The target is a STAS/SEC14 domain-containing protein from Chloroflexota.

Target sequence: MVIRPLEIQNAYATYDETTRIVHVTYRGSLDSEVSSAVYEWLNRLIEMVGAEAIFGQIWDFRNVDQFMPDNLQDARKNSRIMNLKQNTGRFPVAMIVKDYYQEEILRGPMKNVPENTRKAIVHSTKDGLAFLQRWHIDNAPESE

Starting nanobody, numbered sequentially along the chain: EVQLVESGGGLVQAGGSLRLSCVASGITLSGRPMAWYRQPPGNERDWVATILEDVTTYADSVKGRFTVSRDNAKNTLYLQMNSLEPEDTATYYCWDYMRKIWGQGTLVTVSS

Modelled complex:
């Protein structure tokens, strides 16, 4: 592995060097400390491999029991900081949710993202992978 | 160095079948995001199919007739083309999304 996975009580993050997909899985209580640890790991990964080495990201929220009140604000702050540093517009992100409640919590941050077509909320890993593929099809280079 | 080499093209009658191969070297294809594109004579390249891990997607014009697969032991990507139509005539290319490289292409001609 180019980078060790992040393994903490409420999060697991890994980079699959074959598919070039970042997998983030949250579980239990999702608070700002957990999401900051994940974003710190992500920033280091992108610094190591470059944004163009990432095909996309799958973020799995299905096992999150509780979104802590300040987490959404901190996640938006961390995403903004990462976008300024890492040119993250070069890859798509799929967020996997189990229900409408999770979808509504996550959809609020997405409404303020300049390129909404880069991020999607989906209901399964398979649908997440299909979204990543579709994004690349829609943003593939023209004929050379 | 990374190379993609397509083969299996040729002349086939409408309604016929062909299987195209794309052999990769310098990369491992297992799980890797790959695609097939085609370029009809005098036209732009069109997307045909994509595979990522075990998830495949197809252009509407080929859905149900074409199948993408890969053989990890042979490091080879396949495109099985059935019920071919004259409109499928094109040079077919495999595409590596991560390295952004094309193969040299293999010509498929479907006669009426």
């Amino acid at each position: 592995m180019v980078i060790r996975p992040l393994e903490i009580q409420n999060a697991y993050a890994t980079y699959d060097e074959t598919t070039r997909i970042v997998h983030v899985t949250y579980r239990g209580s999702l608070d700002s400390e957990v999401s900051s640890a994940v974003y710190e790991w992500l920033n280091r990964l992108i610094e190591m491999v470059g944004a163009e080495a990432i095909f996309g990201q799958i973020w799995d929220f299905r096992n999150v029991d509780q979104f802590m009140p300040d987490n959404l604000q901190d996640a938006r702050k961390n995403s903004r900081i990462m976008n300024l540093k890492q040119n993250t517009g070069r890859f798509p992100v799929a967020m996997i949710v189990k229900d409408y409640y999770q979808e509504e919590i996550l959809r609020g941050p997405m409404k303020n993202v300049p390129e909404n077509t880069r991020k999607a909320i989906v209901h399964s890993t398979k649908d997440g992978l299909a979204f990543l593929q579709r994004w690349h099809i829609d943003n593939a280079p023209e004929s050379e | 160095e990374v190379q993609l080499v397509e083969s299996g093209g040729g002349l086939v009658q409408a309604g016929g079948s062909l299987r195209l191969s794309c052999v990769a070297s310098g990369i491992t294809l297992s799980g890797r995001p790959m695609a097939w594109y085609r370029q009809p004579p005098g036209n732009e390249r069109d997307w045909v199919a994509t595979i990522l891990e075990d998830v495949t997607t197809y252009a509407d014009s080929v859905k149900g007739r074409f199948t993408v697969s890969r053989d990890n032991a042979k490091n080879t990507l396949y495109l099985q083309m059935n019920s071919l139509e004259p409109e499928d005539t094109a040079t077919y290319y495999c595409w590596d999304y991560m390295r952004k490289i094309w193969g040299q292409g293999t010509l498929v001609t479907v006669s009426s």

All structures and binding changes described here are computational predictions, and none has been confirmed by measurement.

## Candidate 1: L52K

The L52K variant is predicted to engage the target less strongly than the starting design. In the binder's CDR2, L52 nestles among target T19, I21, F55, L129 and Q133, whereas the lysine variant cannot be placed reliably. This largely nonpolar patch probably accommodates a charge poorly, and the swap is dropped.

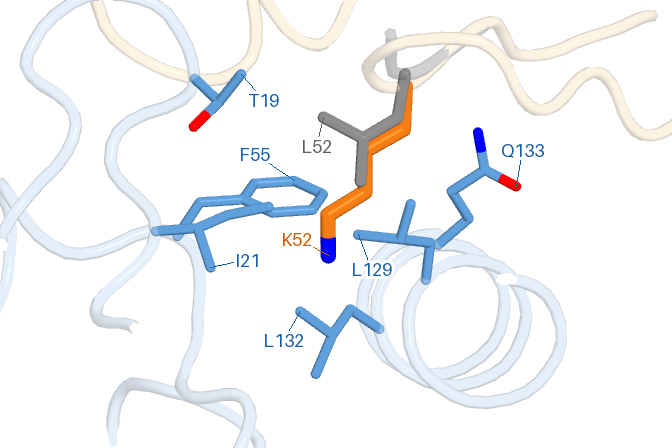
L52K, laid onto the earlier design's pose near target T19, I21, F55 and L129, with the old side chain gray, the new one orange and target residues blue. The close-ups each come from a single predicted structure, whose polar contacts are dashed; the text counts only contacts that most of the models share.

## Candidate 2: Y97F

Variant Y97F behaves as an improved binder in the prediction. The CDR3 tyrosine lies against target F55 and H136, and phenylalanine keeps both contacts while adding I137. Elsewhere, binder T57 gains a hydrogen bond to target Q133, and L52 loses contact with target T19. Removing the hydroxyl plausibly suits these mostly nonpolar surroundings. This becomes the best design so far.

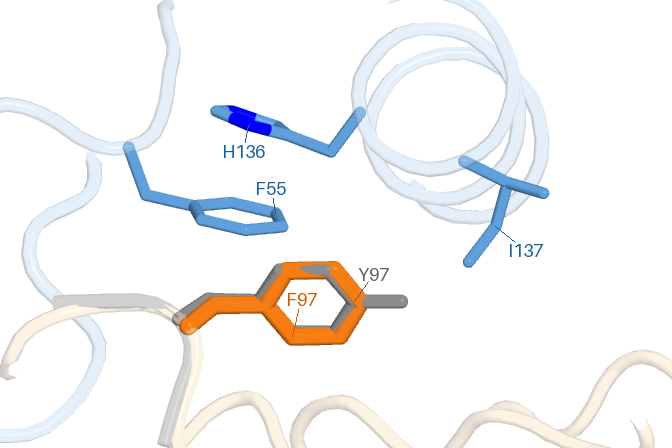
Y97F with target F55, H136 and I137.

## Candidate 3: E53N

When E53N is introduced into the best design so far, predicted binding declines. The CDR2 glutamate rests against target T19, which the shorter, neutral asparagine only grazes. Binder V55 also loses target K126, although L52 and M98 pick up target T19 and I54, respectively. These small shifts offer no clear cause, and glutamate stays.

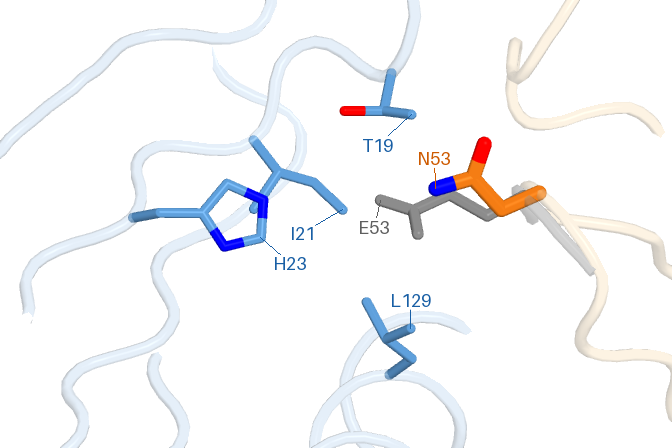
E53N with target T19, I21, H23 and L129.

## Candidate 4: P33L

The P33L variant is expected to engage the target far less strongly than the best design so far. P33, in CDR1, sits against target T19 and F55, and with leucine no dependable binding arrangement emerges. Proline is compact and restricts the backbone, so added bulk or a looser loop could be responsible. The swap is discarded.

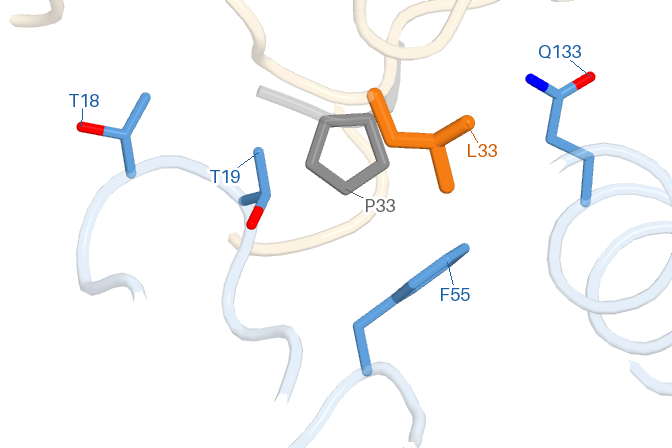
P33L with target T18, T19, F55 and Q133.

## Candidate 5: F97M

Variant F97M is modelled as a compromised binder. Of the phenylalanine's three target partners, F55, H136 and I137, methionine retains only F55. The binder also loses the P33 contact with target T19 and the T57 hydrogen bond to Q133, while T50 and L52 gain target I137 and T19. A flat ring seems to span this surface better than a flexible chain, and F97 is retained.

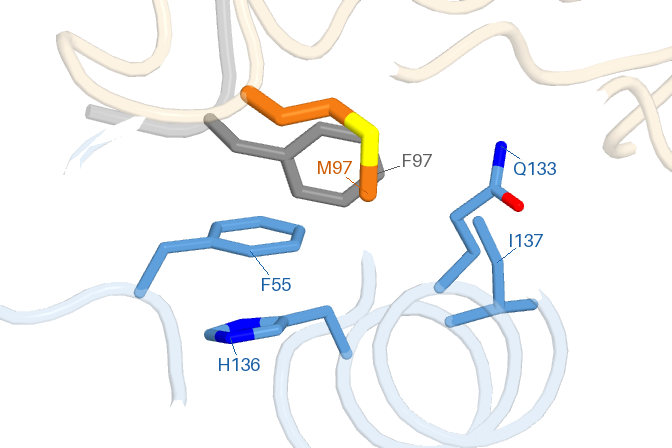
F97M with target F55, Q133, H136 and I137.

## Candidate 6: P33V

With P33V in the best design so far, computed binding declines. Valine preserves the proline's contact with target F55 but gives up T19, which binder L52 now touches. Since valine is close to proline in size, ring shape or backbone restraint probably matters as well as bulk. Proline remains.

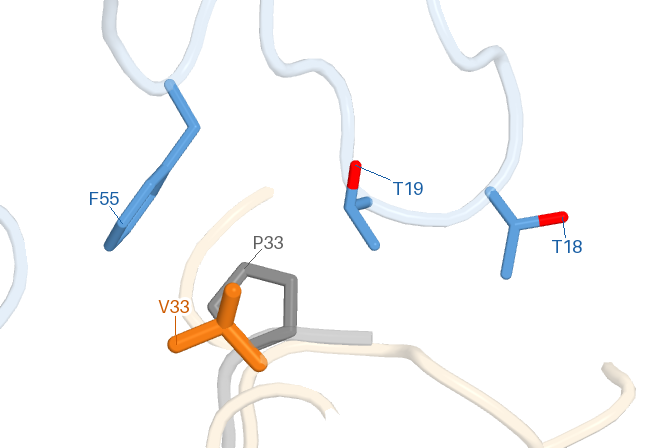
P33V with target T18, T19 and F55.

## Candidate 7: V55Q

The V55Q variant is predicted to engage the target about as strongly as the best design so far. The CDR2 valine lies along target K126, L129 and A130, and its backbone hydrogen-bonds to Q133. Glutamine keeps K126 and L129 and bonds to the K126 backbone, but loses A130 and the Q133 bond. Binder T57 also loses its bond to Q133. Gains and losses appear to cancel, so the swap is not carried forward.

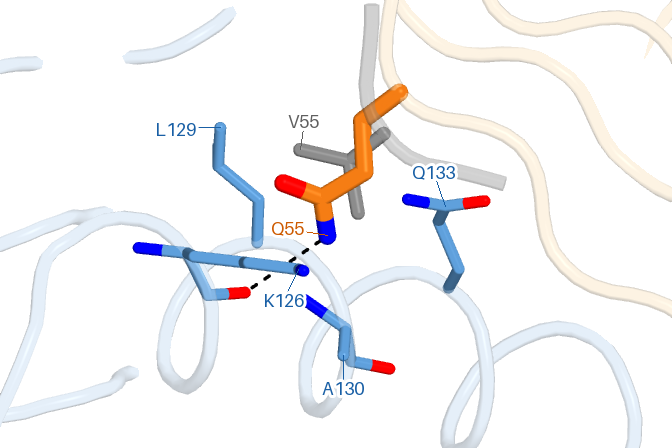
V55Q with target K126, L129, A130 and Q133.

## Candidate 8: E53H

Variant E53H behaves as a weaker binder in the model. Histidine meets target T19 just as glutamate does, while binder L52 gains T19 and V55 loses target K126. The contacts leave the decline unexplained, though they suggest that touching T19 is not all that matters here. E53 is kept.

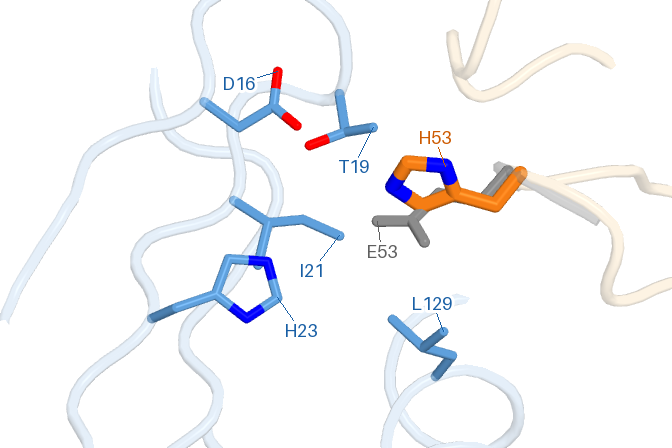
E53H with target D16, T19, I21 and H23.

## Candidate 9: G31Q

When G31Q is introduced, binding is predicted to decline. This CDR1 glycine only brushes target T18 and T19, and glutamine adds merely a glancing contact with D16. Although binder L52 gains target T19, P33 loses it, M98 loses target A53, and T57 no longer bonds to Q133. The new side chain may unsettle the fit while contributing little itself, and it is not adopted.

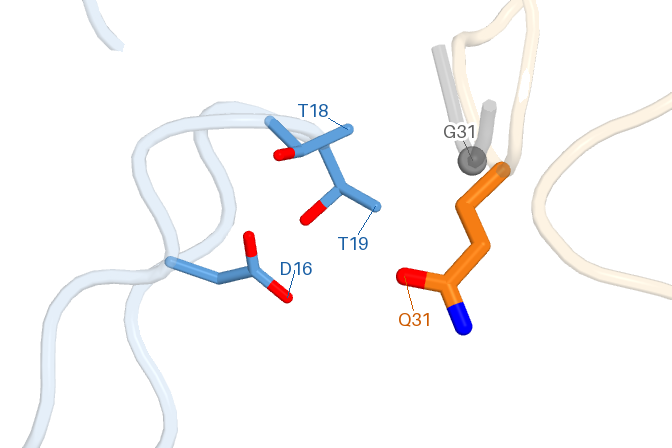
G31Q with target D16, T18 and T19.

## Candidate 10: T50E

The T50E variant is computed to engage the target far less strongly than the best design so far. The small CDR2 threonine sits against target Q133, whereas glutamate leaves the binder without a trustworthy placement. A longer, charged side chain is probably hard to fit so close to the target helix. The swap is set aside.

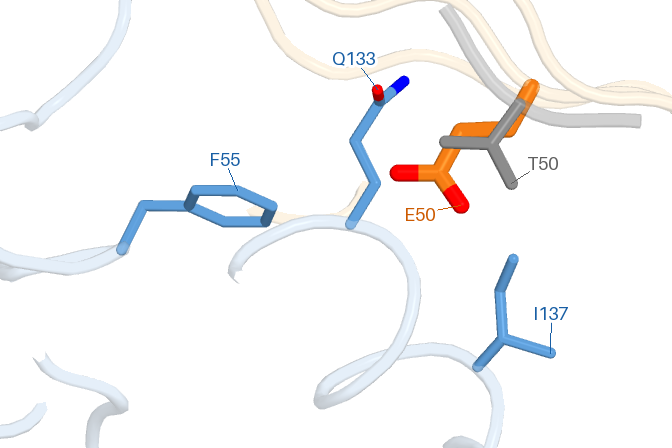
T50E with target F55, Q133 and I137.

## Candidate 11: P33Y

Variant P33Y is predicted to be a severely compromised binder. The proline's contacts with target T19 and F55 give way to a complex too uncertain to interpret. Leucine and tyrosine both fare worse than valine, which is consistent with limited room at this position. P33 is retained.

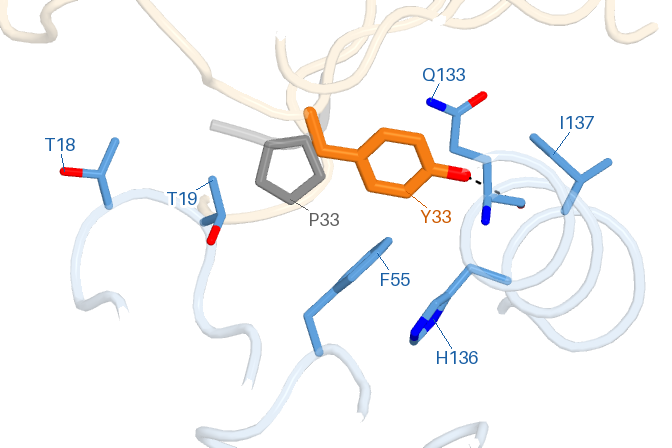
P33Y with target T18, T19, F55 and H136.

## Candidate 12: M98L

When M98L enters the best design so far, predicted binding improves greatly. The CDR3 methionine contacts target R20, A53 and F55. Leucine keeps R20 and F55, exchanges A53 for T19, and forms a backbone hydrogen bond to R20. Its shorter, branched side chain may seat the loop more closely against the target.

The surroundings shift too. Binder L52 gains target T19 as P33 and E53 lose it, T57 loses its bond to Q133, and binder R99 comes near the similarly charged target R20. M98L joins Y97F in the best design so far.

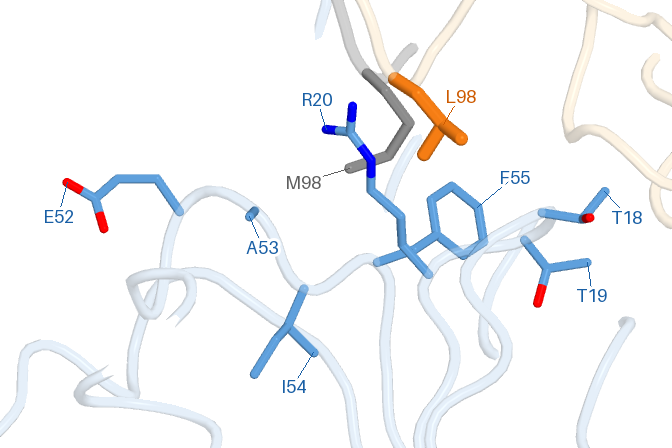
M98L with target T19, R20, A53 and F55.

## Candidate 13: E53A

The E53A variant is expected to engage the target less strongly than the best design so far. Binder E53 now lies near target D16, so removing its negative charge might relieve repulsion. Alanine, however, makes no lasting contact, and binder L98 loses target T19. Like asparagine and histidine, it falls short of glutamate, perhaps through an indirect effect on the loop. The swap is dropped.

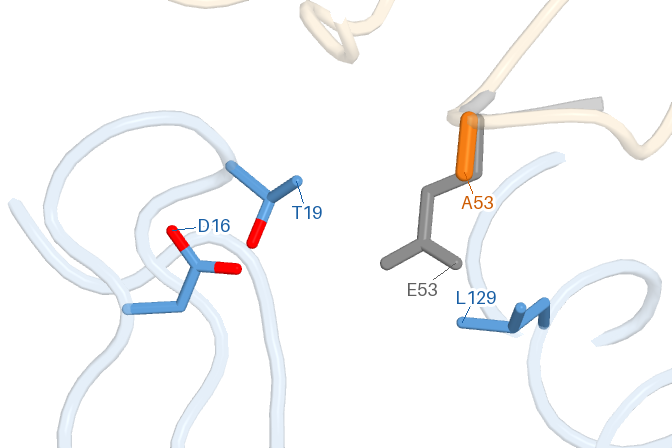
E53A with target D16, T19 and L129.

## Candidate 14: T57L

Variant T57L behaves as an improved binder in the calculation. In CDR2, threonine only skims target A130, Q133 and I137, whereas leucine settles against A130, Q133 and R134. The backbones of binder I51 and L52 also gain hydrogen bonds to Q133. The larger nonpolar side chain plausibly fills space along the helix and steadies CDR2 against it. The swap is carried forward with Y97F and M98L.

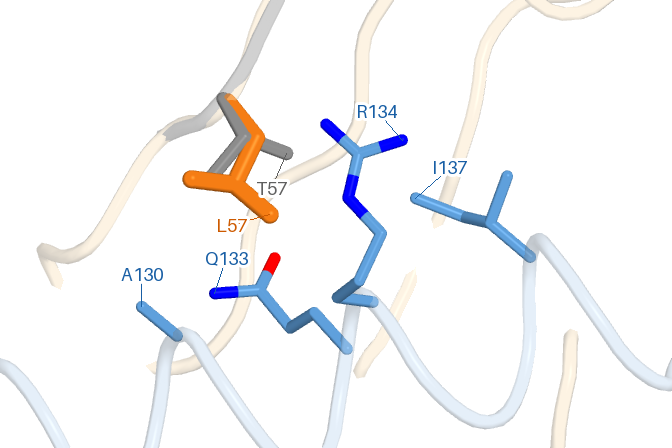
T57L with target A130, Q133, R134 and I137.

## Candidate 15: R99E

When R99E is introduced, predicted binding holds roughly steady. Reversing this CDR3 charge replaces a potentially repulsive approach to target R20 with a salt bridge. Such pairs can be worth little when water screens them or must be displaced to form them, which may be the case here. The best design so far keeps R99.

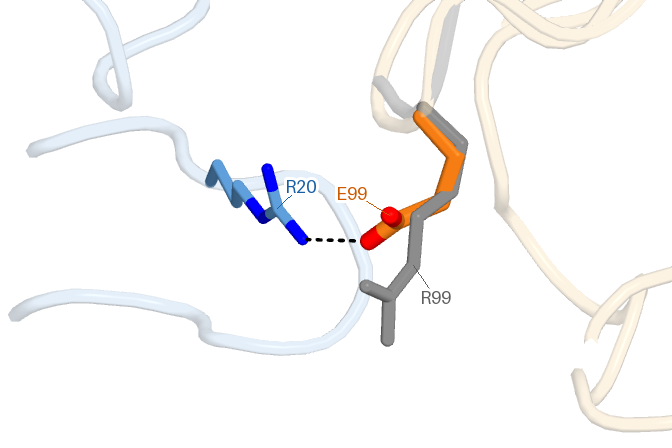
R99E with target R20.

## Candidate 16: T50E

The T50E variant, now built on the design carrying L98 and L57, is predicted to engage the target far less strongly than that design. Here threonine hydrogen-bonds to target Q133 and contacts both Q133 and I137. Glutamate keeps the contacts but loses the bond, and the backbone bonds from binder I51 and L52 to Q133 disappear too. A new contact between binder V55 and Q133 does not compensate. As in the earlier background, glutamate appears to fit poorly beside Q133, and T50 stays.

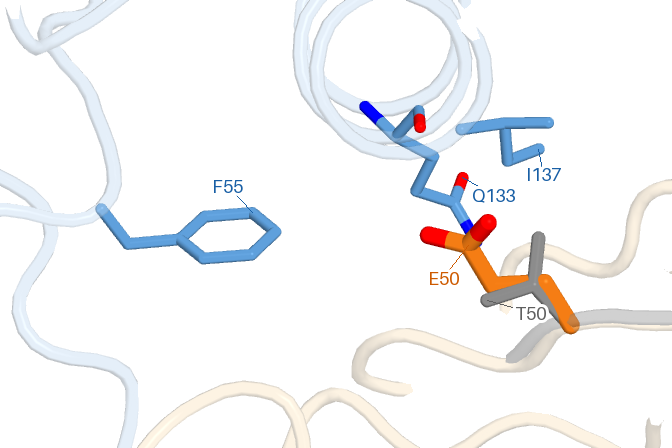
T50E with target F55, Q133 and I137.

## The final design and the target's preferences

The best design overall combines T57L, Y97F and M98L. It is predicted to bind far more strongly than the starting nanobody, and its interface is modelled with confidence.

Final sequence: EVQLVESGGGLVQAGGSLRLSCVASGITLSGRPMAWYRQPPGNERDWVATILEDVTLYADSVKGRFTVSRDNAKNTLYLQMNSLEPEDTATYYCWDFLRKIWGQGTLVTVSS

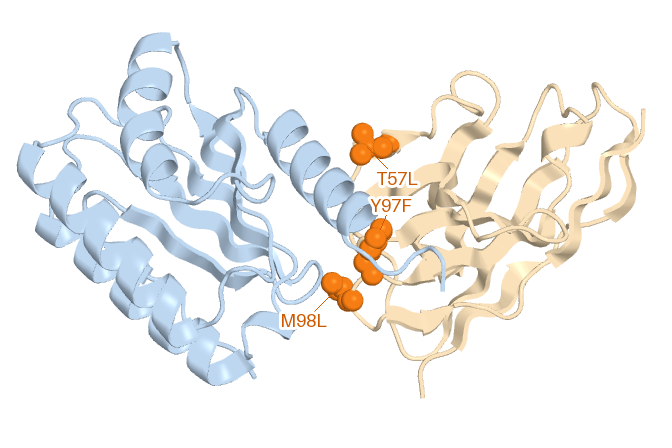
The whole final complex, with the target pale blue, the binder pale orange and the side chains changed by T57L, Y97F and M98L as orange spheres.

The predictions favor a binder that covers two adjoining parts of the target. The first is the helix running from K126 to I137, where Q133 takes hydrogen bonds from binder T50 and the backbones of I51, L52 and V55. Here the models prefer a small threonine at binder position 50 and nonpolar leucines at 52 and 57. Position 55 accepts valine or glutamine, and framework W47, never varied, covers target R134 and I137.

The second part comprises target T19, R20 and F55. The preferred binder residues are a compact proline at 33, a phenylalanine ring at 97 spanning target F55 and H136, and a branched leucine at 98, the swap with the largest predicted gain.

The predictions argue against lysine at binder position 52, glutamate at 50, methionine at 97, glutamine in place of G31, and replacing P33, especially with something bulky. Easing apparent charge conflicts brings no predicted benefit: E53 outperforms every replacement tried despite lying near target D16, and a salt bridge to R20 changes little. The modelled gains come from well-shaped nonpolar side chains, in CDR3 and alongside the hydrogen bonds to Q133.